# Mutating a nanobody against an Oceanicaulis DUF6916 protein

The target, a DUF6916 family protein from Oceanicaulis or one domain of it: MTTIEKLTADIFKPLVGETFDMEGRSLTLKTVSEGKAPTPSLPTPFTLEFSGPEDFHPMSAYALSHDAIGSHDLLIHRVGPSDEPLFQIIFG

The starting nanobody: QVQLQESGGGLVQPGGSLRLSCAASGFISEHYLLRWYRQAPGEEREFVAFIYLIGGLTNYADSVKGRFTISRDNGKNTLYLQMNSLKPEDTAVYFCVATDGNGEKSWGQGTQVTVSS

This is the structural model for those sequences.
């Protein structure tokens, strides 16, 4: 498994629908949403949204891994209804 | 909508080389991720290598790193896998996969690689 140094929205867009591992948990990438950079000199912000286990209640950074990106420690937030939770990772 | 056809498989002795080709018919935009996977009998399909068309970023499974090279032609419609220093554990059916920017996958039918003395 090889680790990509810079994560961009274009890295994740073809991975929509694929399953990622987060420290033994299966998360499925549902959407990649791009925002607007505050200035042209800053990178474009984006948000990843995953589905995942009902019993996962993240409170810190966790290692997210996939064959196409390697392993990255990323802060993840639980959102959505309790019986169909979604998880967001926000870049920028 | 993209159709993929692999070629270049065959029987080779350990230490030998093969070059696999994956010809695409249909439209491939710069947002595609192109990958090689392989599957040995009785085993699950295993990632081998990828190339992102935007930016040309490539990477490999640890088991093939340094021996295999993924590339594409200037026309963007043919994907290659150069396989050097082949080992018996590389024996598998090799598949190419094209994934668009929405995650929609197109799979080839596969080409057999057999590494045996």
């Amino acid at each position: 498994m090889t680790t990509i140094e810079k994560l961009t929205a274009d890295i994740f867009k073809p991975l929509v629908g694929e399953t990622f591992d987060m420290e033994g948990r299966s998360l499925t990438l549902k959407t990649v949403s791009e925002g607007k950079a505050p200035t042209p000199s800053l990178p474009t912000p984006f948000t990843l949204e995953f589905s995942g286990p009902e019993d996962f209640h993240p409170m810190s950074a966790y290692a997210l891994s996939h064959d196409a990106i390697g392993s990255h420690d990323l802060l993840i937030h639980r959102v959505g209804p309790s019986d169909e939770p979604l998880f967001q990772i926000i870049f920028g | 909508q993209v159709q993929l056809q692999e070629s270049g498989g065959g029987l080779v002795q350990p230490g030998g080389s093969l070059r696999l080709s994956c010809a695409a018919s249909g439209f491939i935009s710069e947002h595609y991720l192109l990958r090689w996977y392989r599957q040995a009998p009785g085993e699950e399909r295993e990632f081998v290598a990828f190339i992102y068309l935007i930016g040309g970023l490539t990477n490999y499974a640890d088991s093939v790193k340094g021996r295999f090279t993924i590339s594409r032609d200037n026309g963007k419609n043919t994907l290659y896998l150069q396989m050097n220093s082949l080992k018996p554990e590389d024996t598998a059916v090799y598949f190419c996969v094209a994934t668009d920017g929405n995650g929609e996958k197109s799979w080839g039918q596969g080409t057999q690689v057999t590494v045996s003395s």

The site spanned the target's N-terminal loop, a helical patch from Asp10 to Leu15, the strand residue Glu18, and a loop bearing Asp67 and Ala68. The nanobody's Arg35 and Lys105 formed salt bridges with Glu18, while its Tyr60, Asp62 and Lys65 hydrogen-bonded to the N-terminus.

All structures here were computed, and each verdict rests on a predicted interface, not a measured affinity. Numbering is sequential along each chain. Each step mutated the parent, the best design up to then. Mutated residues belong to the nanobody and their contact partners to the target.

## CDR3 and CDR2 along the helical patch

Step 1 made D100W in CDR3, where Asp100 had grazed Lys13 and Pro14. The calculation disfavored it. No reliable pose emerged, so contacts could not explain why trading an acid for a large aromatic ring fared poorly.

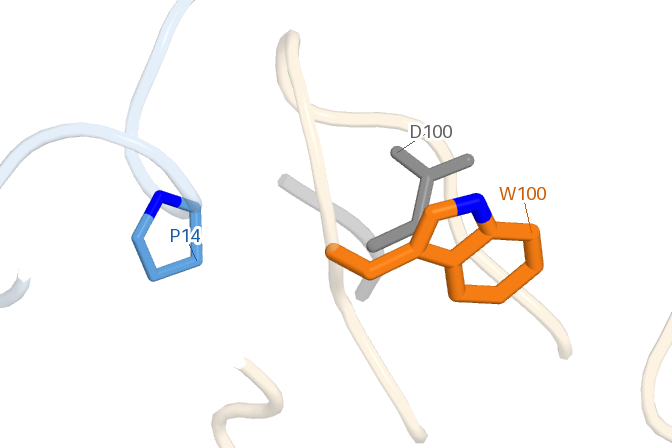
D100W beside target Pro14, with the old side chain gray, the new one orange and the target blue. These views use one predicted model apiece and draw its polar contacts as dashes; the text counts only contacts that most of the models share.

Step 2 combined Y52F, T99S and D100W. Tyr52 in CDR2 had hydrogen-bonded to the Ile11 backbone and rested on Ile11 and Pro14; Thr99 lay against Pro14, and Asp100 skimmed Lys13 and Pro14. This set was disfavored, with its placement uncertain. Losing the tyrosine hydroxyl may have mattered in this setting, but was not tested alone.

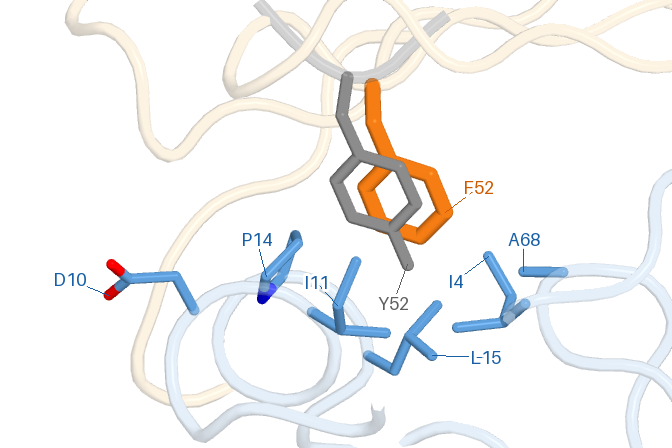
Y52F near target Ile11, Pro14 and Ala68.

Step 3 joined Y52F to I54S and T99Q, altering the same Tyr52 and Thr99 contacts along with Ile54's packing on Asp10. The calculation strongly disfavored the variant and could not position it dependably. All three mutations were dropped.

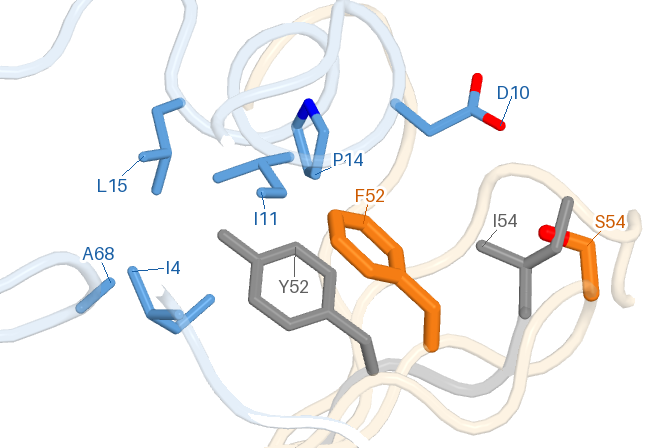
Y52F and I54S near target Asp10, Ile11 and Pro14.

Step 4 made F50N, T99S and D100W. Phe50 had lain against Ala68, Thr99 against Pro14, and Asp100 at the edge of Lys13 and Pro14. Strongly favored by the calculation, this design became the parent.

Asn50 kept the Ala68 contact and added a hydrogen bond to its backbone, which a phenyl ring cannot do. Ser99 stayed on Pro14, while Trp100 only brushed it. Elsewhere, Leu33 reached Leu15, Asn59 bonded to the Asp67 backbone, and Gly103 formed a backbone-to-backbone hydrogen bond with Lys13. Tyr52 left Pro14 and Ile54 left Asp10. The smaller residue at 50 may have let the nanobody reseat, though no mutation could take sole credit.

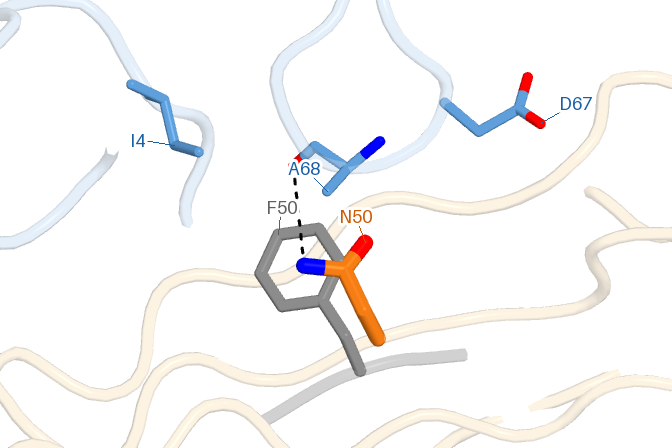
F50N near target Ile4, Asp67 and Ala68.

## Leu33 and the CDR2 hairpin

Step 5 introduced L33F, Y52M and L57S. Leu33 in CDR1 had sat on Pro14 and Leu15, Tyr52 had packed and hydrogen-bonded at Ile11, and Leu57 had glanced off Thr2 and Ile11. The result was heavily disfavored and lacked a trustworthy pose. Several nonpolar contacts had been disturbed at once.

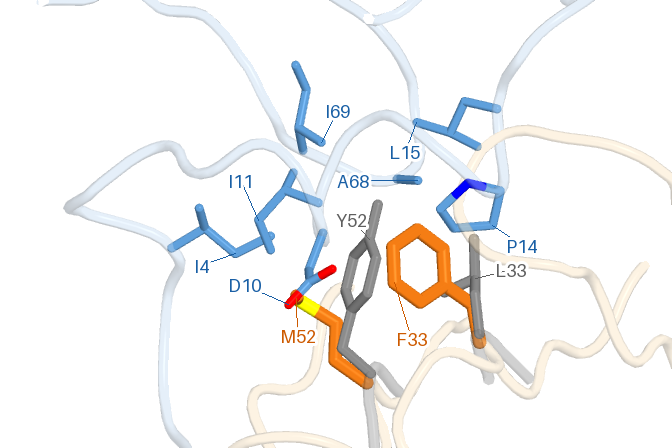
Y52M and L33F, overlaid on the parent's pose, near target Ile11, Pro14 and Leu15.

Step 6 tested L33F alone, at the contact with Pro14 and Leu15. It too was strongly disfavored, with no settled complex. Both residues are hydrophobic, so the likely problem was shape: a rigid ring may not fit where leucine did.

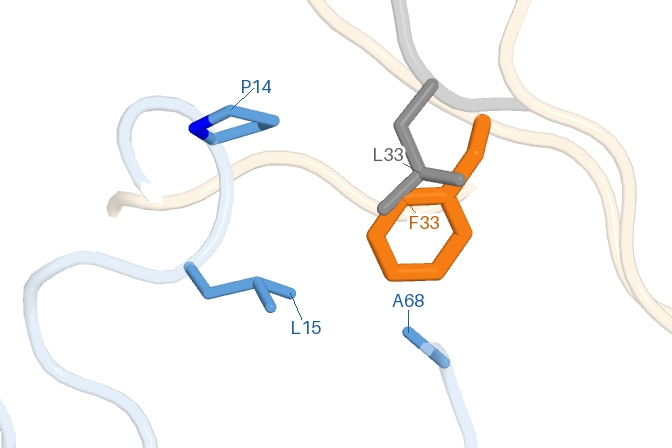
L33F near target Pro14, Leu15 and Ala68.

Step 7 made L33I, G55H and G103N. Leu33 had covered Pro14 and Leu15, Gly55 had no lasting partner, and Gly103 had bonded to the Lys13 backbone. The calculation came down firmly against the set, leaving its pose unresolved. Isoleucine branches closer to the backbone than leucine, and replacing glycines restricts loop shapes; either could have contributed.

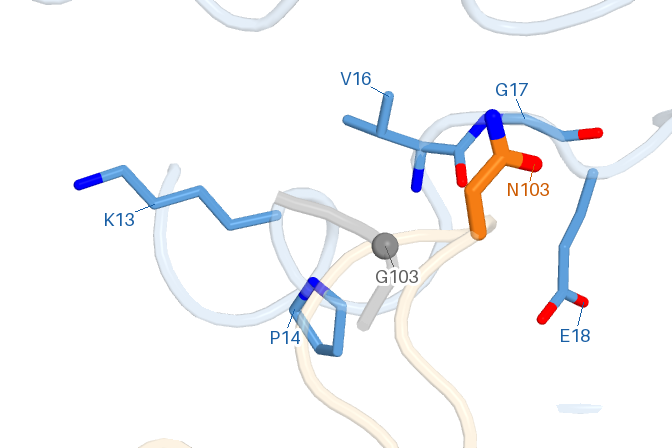
G103N, overlaid on the parent's pose, near target Lys13, Pro14 and Val16.

Step 8 brought in N50E, T58Q and N59F. Asn50 and Asn59 had bonded to the backbones of Ala68 and Asp67, respectively, while Thr58 grazed Met1. This variant was strongly disfavored, without a credible placement. An acid and a bulky ring may both have been awkward beside the Asp67 loop.

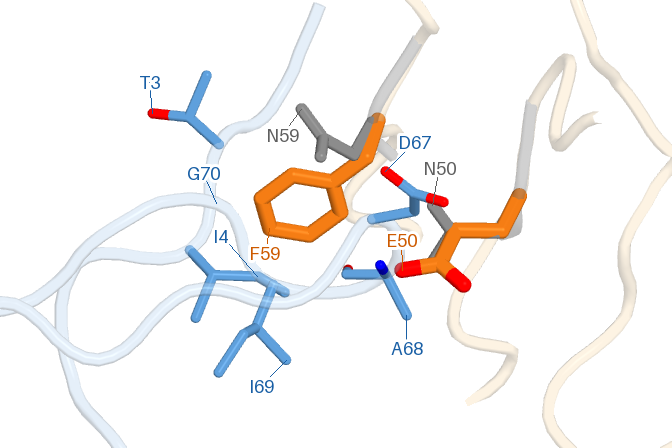
N59F and N50E, overlaid on the parent's pose, near target Asp67 and Ala68.

Step 9 tried Y52L, G55R and L57Y. Tyr52 had engaged Ile11, Gly55 had no steady contact, and Leu57 lay lightly against Thr2 and Ile11. The calculation disfavored them by a wide margin and gave no firm pose. Leucine may have been a poor substitute for the flat ring at 52.

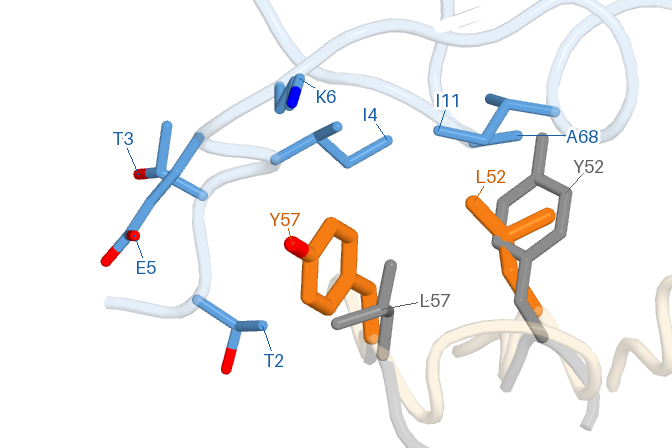
Y52L and L57Y near target Thr2, Ile4 and Ile11.

Step 10 combined Y52S, G56N and N59L. Tyr52 and Asn59 had bonded to the Ile11 and Asp67 backbones, while Gly56 had no regular partner. Again the design was heavily disfavored and its position unclear. Serine retained a hydroxyl but probably lacked the reach and surface to cover Ile11.

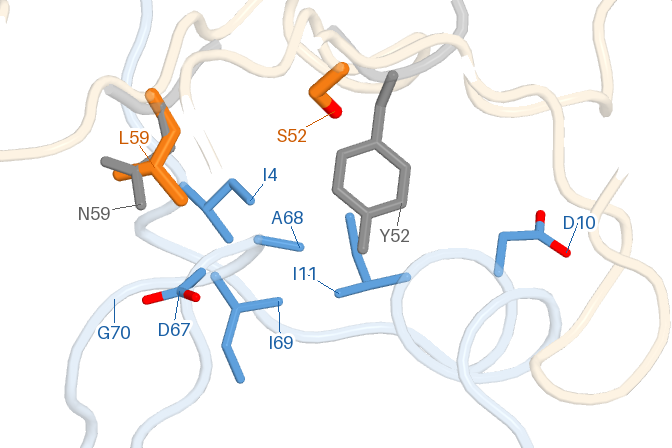
N59L and Y52S, overlaid on the parent's pose, near target Ile11, Asp67 and Ala68.

Step 11 made L33F, L57I and T58I. Leu33 had pressed on Pro14 and Leu15; Leu57 had skimmed Thr2 and Ile11, and Thr58 had skimmed Met1. The trio was strongly disfavored, with no dependable model. L33F had done similar harm alone, so little could be learned about its companions.

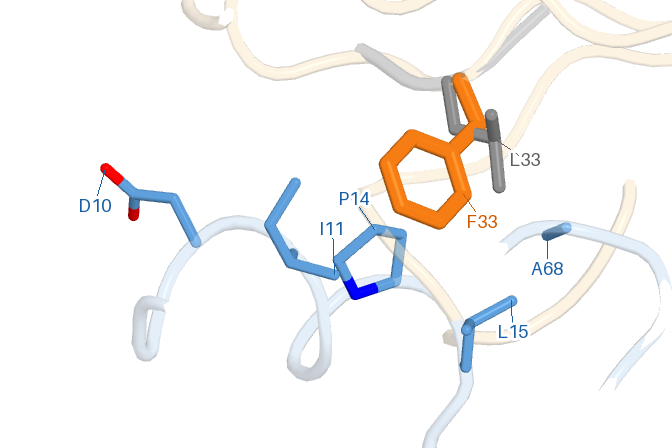
L33F, overlaid on the parent's pose, near target Ile11, Pro14 and Leu15.

## From Pro14 across to the N-terminal loop

Step 12 made S99W, replacing a serine that lay against Pro14. The calculation sharply disfavored it and found no convincing pose. Tryptophan often stacks well on proline, but this position probably offered too little room.

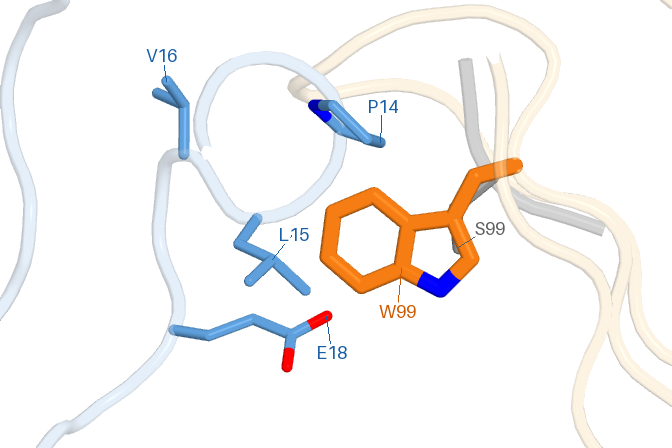
S99W, overlaid on the parent's pose, near target Pro14, Leu15 and Glu18.

Step 13 introduced Y52F, N59G and G101R. Tyr52 had packed and hydrogen-bonded at Ile11, Asn59 had bonded to the Asp67 backbone, and Gly101 had grazed Lys13 and Pro14. The calculation favored this combination, making it the new parent.

Phe52 packed on Ile11 and Ala68, Gly59 brushed Thr2, and Arg101 lay along Lys13, presumably through its hydrocarbon stem. Ile54 regained Asp10 and Lys65 bonded to the Met1 backbone, while Asn50 and Gly103 lost their hydrogen bonds. Better packing may have outweighed those losses. Y52F had appeared in disfavored sets in steps 2 and 3, so its effect may have depended on its neighbors.

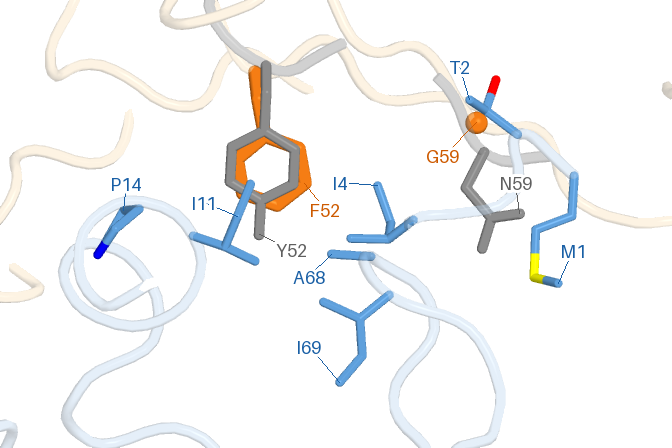
Y52F and N59G near target Thr2, Ile11 and Ala68.

Step 14 made N50F, G59N and S99Q, at positions touching Ala68, Thr2 (lightly) and Pro14, respectively. It was strongly disfavored, and no pose was secure. All three side chains grew, suggesting crowding without showing where.

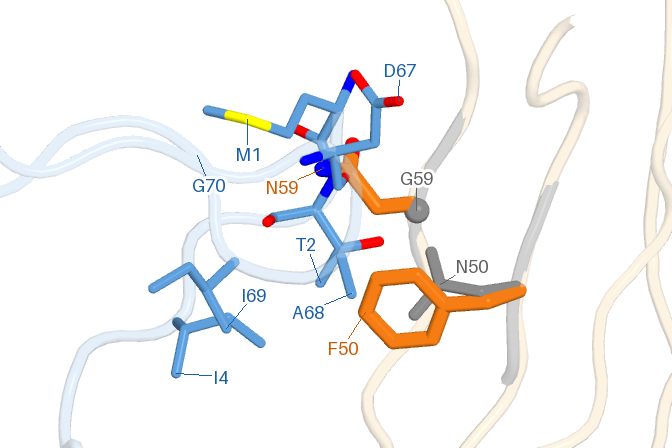
N50F and G59N, overlaid on the parent's pose, near target Thr2, Asp67 and Ala68.

Step 15 made T58L, where Thr58 had just reached Thr2. This mutation was favored by the calculation and passed into the parent. Leu58 also only grazed Thr2, and Lys65 lost its bond to Met1, so the contacts did not explain the gain.

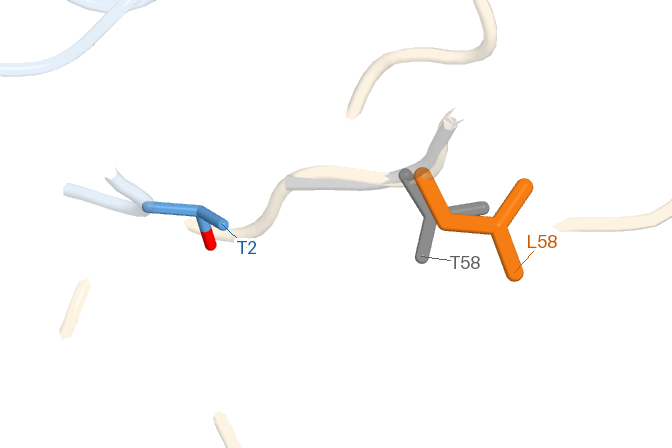
T58L beside target Thr2.

Step 16 combined F52A, I54L and S99T. Phe52 had by then spanned Ile4, Ile11 and Ala68; Ile54 rested on Asp10 and Ser99 on Pro14. The calculation heavily disfavored the variant, whose placement was unreliable. Removing the ring plausibly left a nonpolar gap, though the other mutations may have contributed.

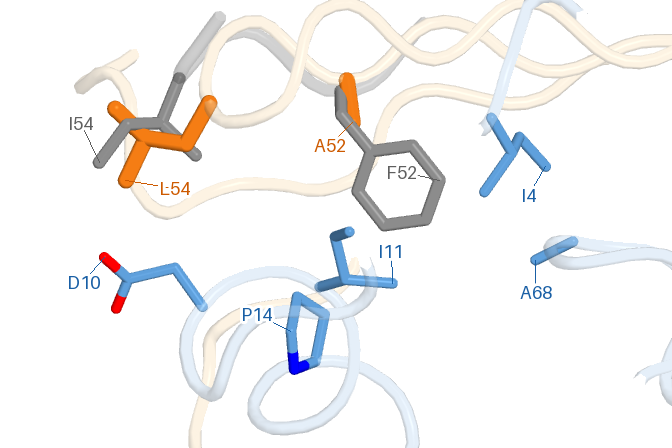
F52A and I54L near target Ile4, Asp10, Ile11 and Ala68.

Step 17 made L33I, R35N and G59A. Leu33 had packed on Pro14 and Leu15, Arg35 had formed a salt bridge with Glu18, and Gly59 had brushed Thr2. The set was strongly disfavored and yielded no assured pose. Neutral asparagine could not preserve the salt bridge, which was one possible cause.

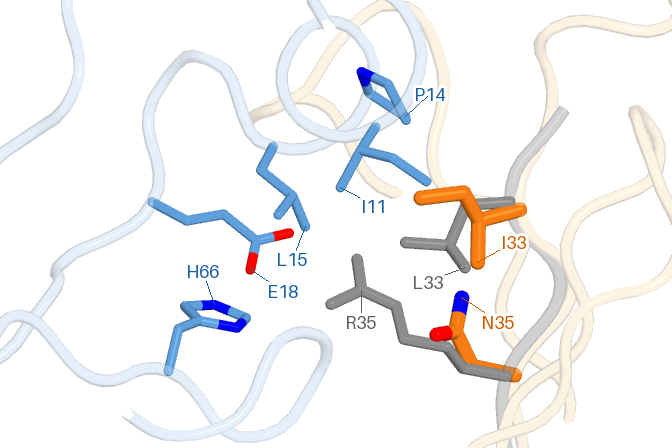
L33I and R35N, overlaid on the parent's pose, near target Pro14, Leu15 and Glu18.

## The whole interface

The best design came from step 15 and carried F50N, Y52F, T58L, N59G, T99S, D100W and G101R. The calculation strongly favored it over the start and modelled its interface with confidence.

Its sequence: QVQLQESGGGLVQPGGSLRLSCAASGFISEHYLLRWYRQAPGEEREFVANIFLIGGLLGYADSVKGRFTISRDNGKNTLYLQMNSLKPEDTAVYFCVASWRNGEKSWGQGTQVTVSS

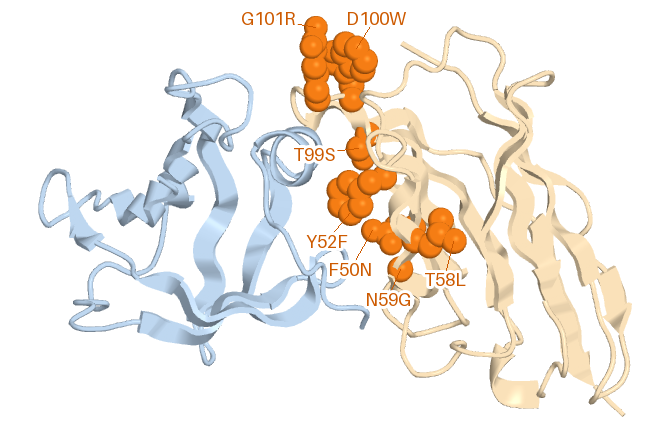
The final complex, with the target pale blue, the nanobody pale orange and the side chains changed from the start as orange spheres.

The predictions favored close nonpolar packing on the target's helical patch: nanobody Leu33 on Pro14 and Leu15, a small residue at 99 on Pro14, and an aromatic ring at 52, with phenylalanine bridging Ile4, Ile11 and Ala68. The compact Asn50 beside Ala68, Gly59 near Thr2 and Arg101 along Lys13 belonged to favored combinations, whereas Leu58 helped on its own.

The best model also kept positive Arg35 and Lys105 at Glu18, Phe47 on Asp67, Ile54 on Asp10, Leu57 on Ile4, and hydrogen bonds from Tyr60 and Asp62 to the N-terminus. None of these was tested alone.

The clearest things to avoid were phenylalanine at 33 and tryptophan at 99. With less certainty, the predictions also argued against removing the ring at 52, enlarging 50 or 59, or giving up the charge at 35.